# Substitutions in a minibinder against a DUF4256 domain-containing protein

The binder covered a surface of its target, a DUF4256 domain-containing protein, where helices lay beside a small beta sheet. Hydrophobic side chains shared this surface with lysines and acidic residues.

Target sequence: MIKKNKTSNKKELSPEEREELLRTLKTRFEKKMNYHKDLEWTKVQAKLEANIGKLWSLNEMEKTGGEPDVVGYDKITDEYIFL

Starting sequence of the 94-residue binder: STEEFMGKYGPIKLEEDGNKITVSYRDGDDDPEQSFTIIFEDDEDDPNYLKITVKTSEGKEEIRRRYEDPESINQFVKVTLKGKTFWLLLYASP

The predicted pose of the binder on its target:
Amino acid sequence: MIKKNKTSNKKELSPEEREELLRTLKTRFEKKMNYHKDLEWTKVQAKLEANIGKLWSLNEMEKTGGEPDVVGYDKITDEYIFL
Amino acid sequence: STEEFMGKYGPIKLEEDGNKITVSYRDGDDDPEQSFTIIFEDDEDDPNYLKITVKTSEGKEEIRRRYEDPESINQFVKVTLKGKTFWLLLYASP
Repeated sequence: MIKKNKTSNKKELSPEEREELLRTLKTRFEKKMNYHKDLEWTKVQAKLEANIGKLWSLNEMEKTGGEPDVVGYDKITDEYIFL
Repeated sequence: STEEFMGKYGPIKLEEDGNKITVSYRDGDDDPEQSFTIIFEDDEDDPNYLKITVKTSEGKEEIRRRYEDPESINQFVKVTLKGKTFWLLLYASP
């Protein structure tokens, strides 16, 4: 049985964790705007929020000191590249 | 596309060529350029698996991940080279 307010059997961020991660990523993105030509944060954020599982993976990268930032977008696969 | 980005350890160059991503960086302005390449291809023996090959100056590593496993579909790759650690993630919507 899965309870809505608990994610003990899912890899999901709490709403607070999600907002903190998104804030961190946005701040990082905006500090490097001259490296992010043709990328728009609102589009990146929409993609992040559409895939909760990968957002958990990005948070794991952050927690281990990776400091992920978007470095590309592949039009063929519709994927952002974080490094 | 080929662009310069600011990574955790300084400027990086990212080159994308088909199924191959090459990341290049320098430790300092006077240091030689270092690079690593990540290659994504279908596994030769089982089409349900993705083979990920990481090539560095220090060697080659092959990683096998199931396409349909939510944990594997992230294509999360950790590369450690000369004391630096890079994490690469391909982020797609469902």

In the starting model, the binder's eighth strand paired with the target strand carrying Y80 and F82, while its first strand lay against target K32 and Y35. All structures and binding outcomes described here were computed, not measured. Each mutant was made from the baseline, meaning the best design up to that point, and compared with it.

## 1. F76->A

Binder F76 sat in a loop and rested against target M61. Against the baseline, the F76->A mutant won on predicted affinity and was carried forward. Alanine still touched M61, and binder N74 gained contact with target G53 and a backbone hydrogen bond to S57, although binder S93 stopped packing against target K47. Removing the ring may have let the neighboring binder helix settle closer.

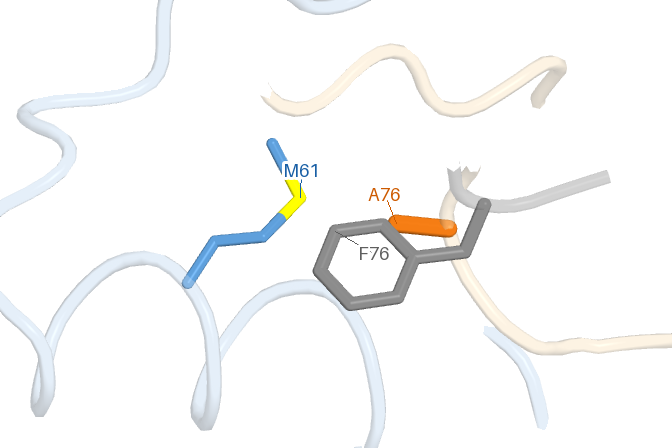
F76->A beside target M61, with the old side chain in gray, the new one in orange and the target in blue. Dashes in these pictures mark polar contacts in a single prediction; some don't hold up in repeat predictions, and the text doesn't count them.

## 2. N74->E/L90->N

Binder N74, in the helix, touched target G53 and K54 and bonded to S57. Binder L90, in the eighth strand, lay against target I81 and made a backbone hydrogen bond to K54. Predicted affinity declined steeply with N74->E/L90->N, and no reliable complex emerged. Losing a hydrophobic partner for I81 was a plausible cause, but the two effects could not be separated.

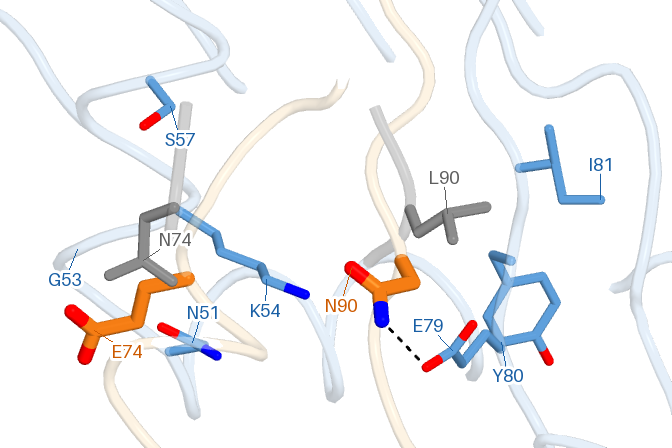
N74->E/L90->N with target residues including G53, K54, S57 and I81.

## 3. L89->R

Binder L89 paired its backbone with target F82 and nestled against K54, S57, L58 and M61 of a target helix. L89->R was predicted to weaken binding greatly. The mutant could not be placed with confidence, perhaps because a long, charged side chain was ill suited to the nonpolar surface of L58 and M61.

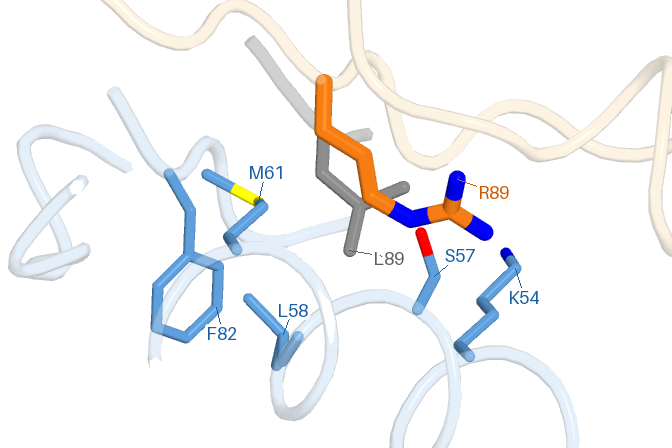
L89->R among target K54, S57, L58, M61 and F82.

## 4. W87->L

Binder W87, also in the eighth strand, leaned on target M61. The binder with W87->L was predicted to underperform the baseline by a wide margin, and its position on the target was uncertain. Since leucine is hydrophobic too, the size or flat shape of the tryptophan ring probably mattered.

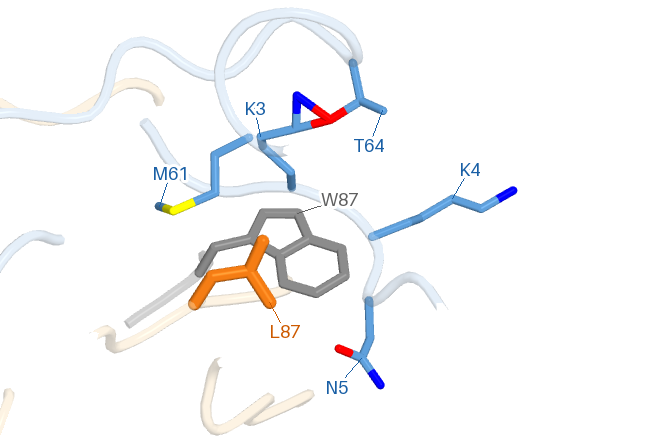
W87->L with target residues including M61 and T64.

## 5. L89->Y

This mutant put an aromatic ring in place of binder L89, the leucine facing target K54, S57, L58 and M61. Modelled binding suffered badly, and no dependable bound arrangement was found. Arginine and tyrosine are both larger and more polar than leucine, so their results together suggested a nonpolar site with little spare room.

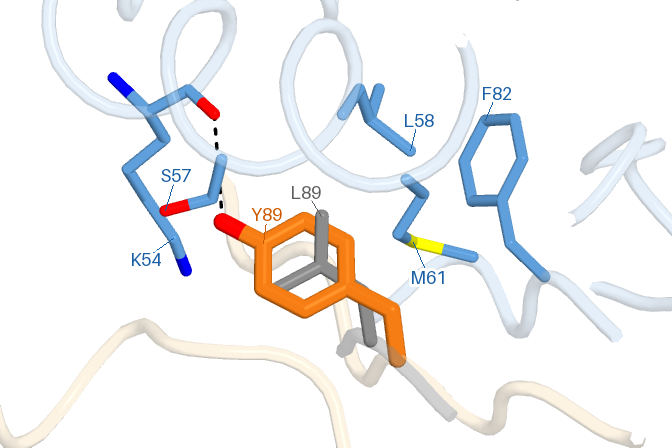
L89->Y among target K54, S57, L58, M61 and F82.

## 6. I21->H

Binder I21, in the third strand, touched target I81. The model indicated that I21->H weakened the interface, though it gave no trustworthy picture of the new contacts. A polar ring was probably a poorer neighbor for I81 than a branched hydrocarbon.

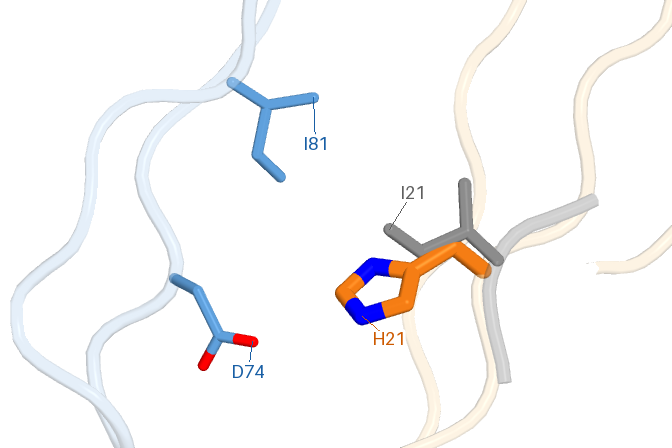
I21->H near target D74 and I81.

## 7. F86->H

Binder F86, in the eighth strand, lay against target L83. Against the baseline, the F86->H mutant lost heavily on predicted affinity, and its binding mode was unresolved. Histidine kept a ring but added polarity, which suggested that the hydrophobic character of phenylalanine supported either this contact or the binder's own fold.

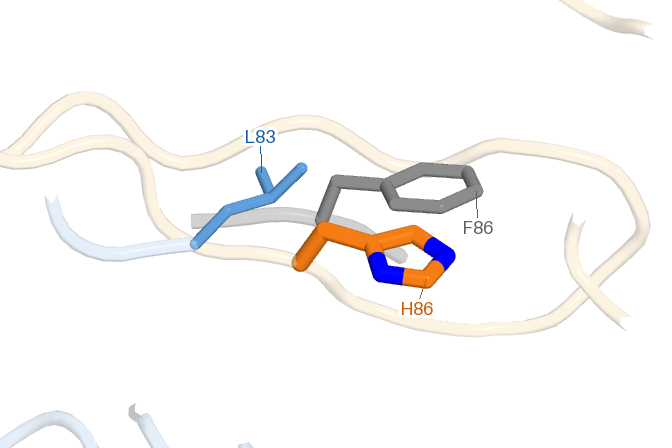
F86->H beside target L83.

## 8. N74->Y/W87->V

Binder N74 contacted target G53, K54 and S57, while binder W87 covered target M61. Computed affinity fell far below the baseline with N74->Y/W87->V, and the complex could not be modelled reliably. Shrinking W87 had already been costly with leucine, so valine was a likely contributor, although the tyrosine may have added to the loss.

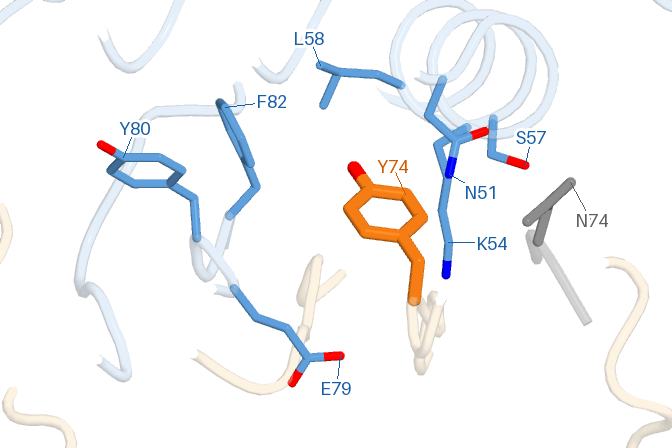
N74->Y, with the mutant laid onto the earlier design's pose, near target residues including K54, S57 and L58.

## 9. I73->E

Binder I73, in the helix, only grazed target K54. I73->E was predicted to leave binding about unchanged and was not kept. The glutamate just reached target K11. Binder N74 lost its contacts with target G53, K54 and S57, while binder Q75 took over the backbone hydrogen bond to S57. The peripheral location and this exchange may explain the tolerance.

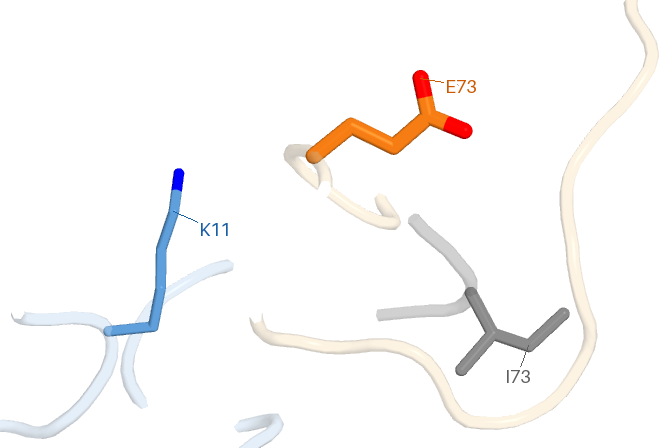
I73->E near target K11, with the old binder laid onto the new pose.

## 10. M6->E/K8->P

Binder M6, in the first strand, packed against target K32 and Y35 and made a backbone hydrogen bond to K32. Binder K8, in a loop, bonded to the backbone of target G65 and touched G66. The binder with M6->E/K8->P was expected to underperform the baseline. E6 retained only the packing against K32, and P8 merely brushed target G66 and L83. Either the loss of methionine's contact with Y35 or the missing hydrogen bonds could have been responsible.

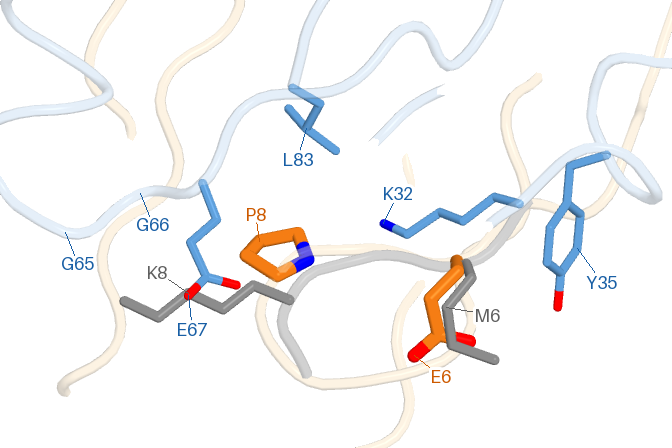
M6->E/K8->P with target residues including K32, Y35, G65 and G66.

## 11. K8->L

Here binder K8, which reached target G65 and G66, was changed alone. With K8->L, predicted binding suffered, and the binder's placement became doubtful. Neither leucine nor proline can donate a side-chain hydrogen bond, so both results were consistent with a useful link between lysine and the G65 backbone.

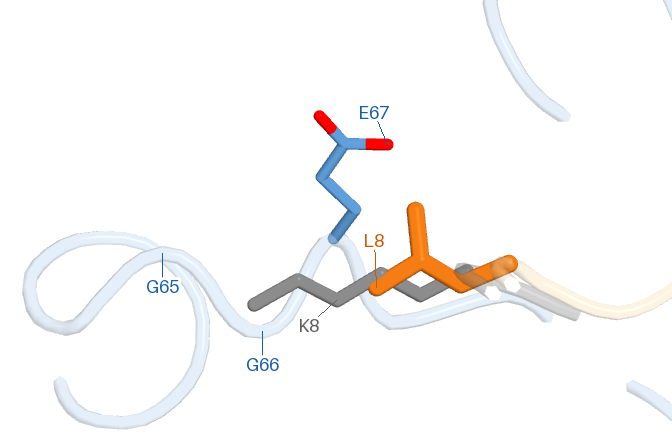
K8->L beside target G65, G66 and E67.

## 12. M6->H/N74->Y

Binder M6 met target K32 and Y35, and binder N74 met target G53, K54 and S57. According to the model, M6->H/N74->Y weakened the interface severely, leaving no credible bound structure. Every mutant that replaced N74 had fared very poorly, possibly because larger residues crowded the target helix. Each also carried a second substitution, however, so N74's own role stayed unproven.

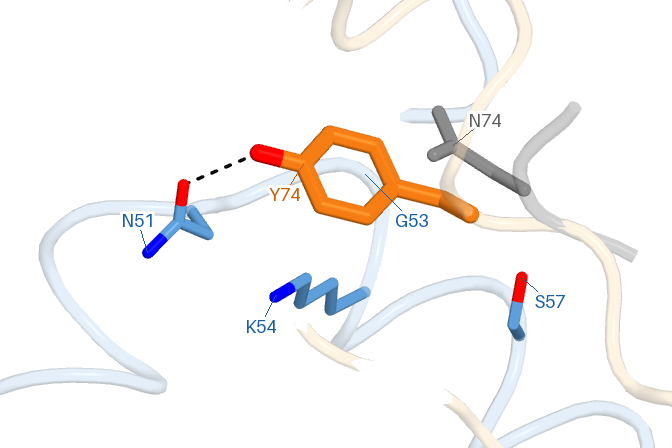
N74->Y near target N51, G53, K54 and S57.

## 13. I73->L/F86->Y

Binder I73 made glancing contact with target K54, and binder F86 rested on target L83. Against the baseline, the I73->L/F86->Y mutant lost by a large margin on predicted affinity, with no reliable geometry to inspect. Because position 73 had tolerated glutamate and position 86 had not tolerated histidine, the added tyrosine hydroxyl was the likelier cause, though it was never tested alone.

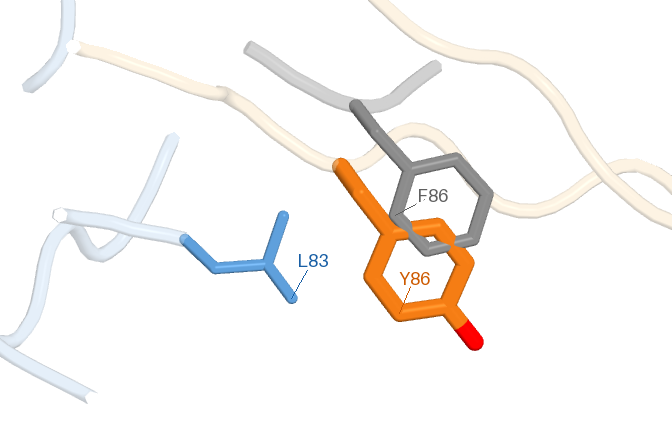
F86->Y beside target L83.

## 14. A92->D

Binder A92, in the loop after the eighth strand, touched target E79 and made a backbone hydrogen bond to N51. Predicted affinity improved greatly with A92->D, which joined F76->A in the baseline. Aspartate kept those contacts and added a side-chain hydrogen bond to target N51 and a salt bridge with K54. These gains apparently outweighed the cost of a negative charge near E79.

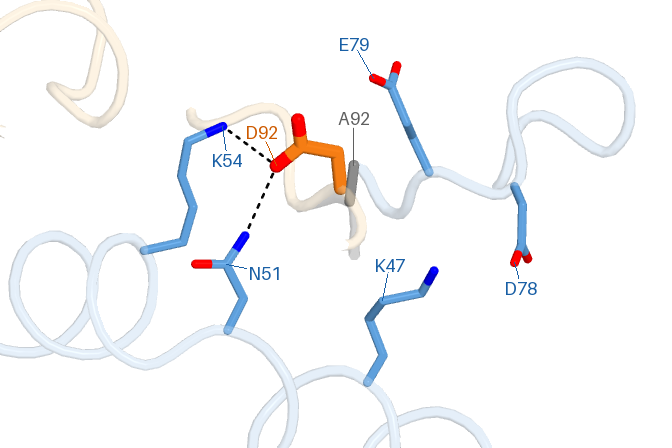
A92->D with target residues including N51, K54 and E79.

## 15. I12->M/E16->R

In the binder's second strand, I12 touched target V71 and L83, while E16 touched target I81 and sat near the similarly charged D74. I12->M/E16->R was predicted to strengthen binding, and both substitutions were carried forward. R16 formed salt bridges with target D74 and E79, whereas M12 kept only the L83 contact. Among other shifts, binder F5 reached target L83 and binder L14 left target V71. Turning repulsion into attraction was a plausible explanation, but neither substitution was tested separately.

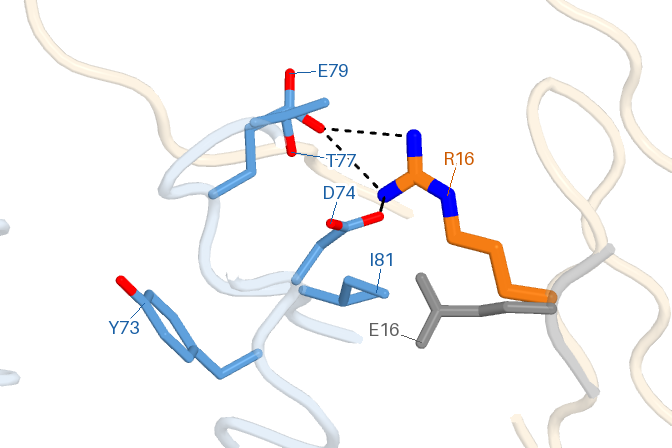
E16->R with target residues including D74, E79 and I81.

## 16. Y91->L

Binder Y91, in the eighth strand, sat among target K47, L48, N51, K54, L55, L58, Y80 and F82. Its hydroxyl bonded to the backbone of L48, N51 and L55, and its own backbone paired with Y80. The binder with Y91->L underperformed the baseline in the predictions. Leucine preserved the strand pairing but lost the hydroxyl's bonds and no longer reached N51, L55 or L58, so it probably left the pocket underfilled.

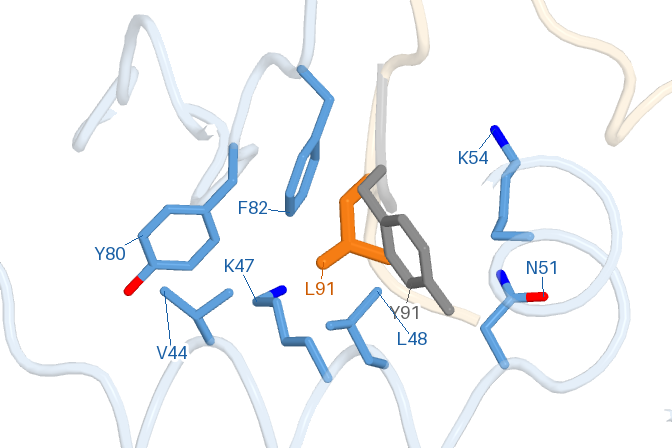
Y91->L among target residues including K47, L48, Y80 and F82.

## 17. Y91->L/D92->N

This mutant replaced both the binder's pocket-filling Y91 and its neighbor D92, which bonded to target N51 and K54. Computed binding suffered with Y91->L/D92->N. L91 again fell short of target L55 and L58. N92 kept the backbone hydrogen bond to N51 but lost the side-chain bond and the salt bridge. Any relief from removing the charge near target E79 seemed too small to offset these losses.

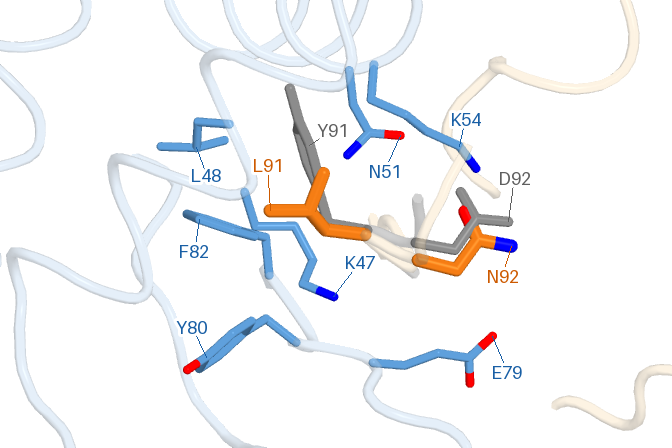
Y91->L/D92->N with target residues including N51, K54, E79 and Y80.

## 18. Y91->W

A larger ring replaced binder Y91, which lay between the target's helices and its Y80 and F82. The model indicated that Y91->W weakened the interface sharply. Tryptophan touched the same residues, but traded tyrosine's side-chain hydrogen bonds for a bond to the backbone of target K47, and binder D92 lost its bonds to target N51. Taken with the leucine result, this suggested that the pocket favored both the size of tyrosine and its hydroxyl.

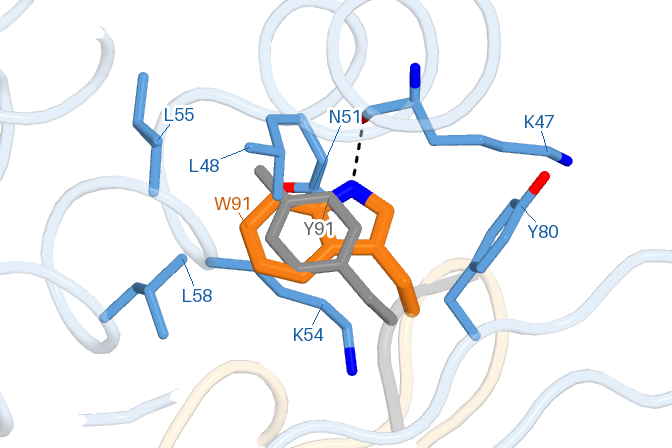
Y91->W among target residues including K47, L48, N51 and L55.

## The final design

The best design overall was mutant 15, carrying I12->M/E16->R/F76->A/A92->D. It was predicted to bind far better than the starting design, and its interface was modelled with confidence.

Final sequence: STEEFMGKYGPMKLERDGNKITVSYRDGDDDPEQSFTIIFEDDEDDPNYLKITVKTSEGKEEIRRRYEDPESINQAVKVTLKGKTFWLLLYDSP

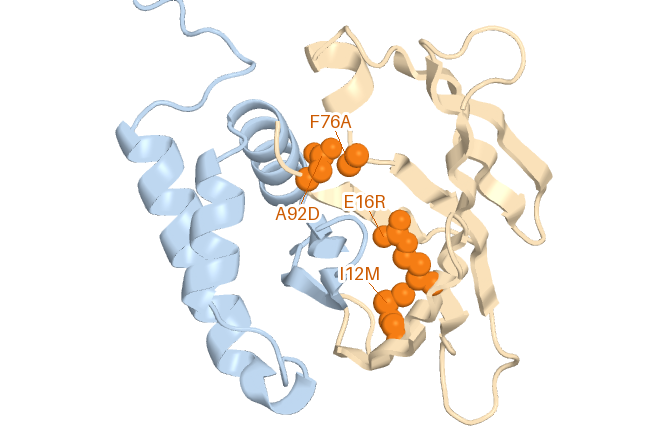
The whole final complex, with the target in pale blue, the binder in pale orange and side chains that differ from the start as orange spheres.

## What the predictions favored

The predictions favored an interface built on the binder's eighth strand, paired with target Y80 and F82. Its preferred side chains were tyrosine at 91 to fill the pocket and bond to the target backbone, leucine at 89 against target L58 and M61, tryptophan at 87 over M61, and phenylalanine at 86 near L83. Binder L88 and L90 added hydrophobic cover for target I81.

Around this strand, the favored design matched the target's polar groups: aspartate at 92 for target N51 and K54, lysine at 8 for the G65 backbone, and arginine at 16, tested only alongside M12, for D74 and E79. Alanine was preferred to phenylalanine at binder position 76, while position 73 tolerated a charge.

The substitutions to avoid were those that added polarity at binder positions 21 or 86, put a larger, more polar residue at 89, shrank W87, removed the hydrogen bond donor at 8, or replaced Y91 with a smaller or larger side chain. Keeping binder M6, N74 and L90 also looked prudent, though that evidence came only from double mutants.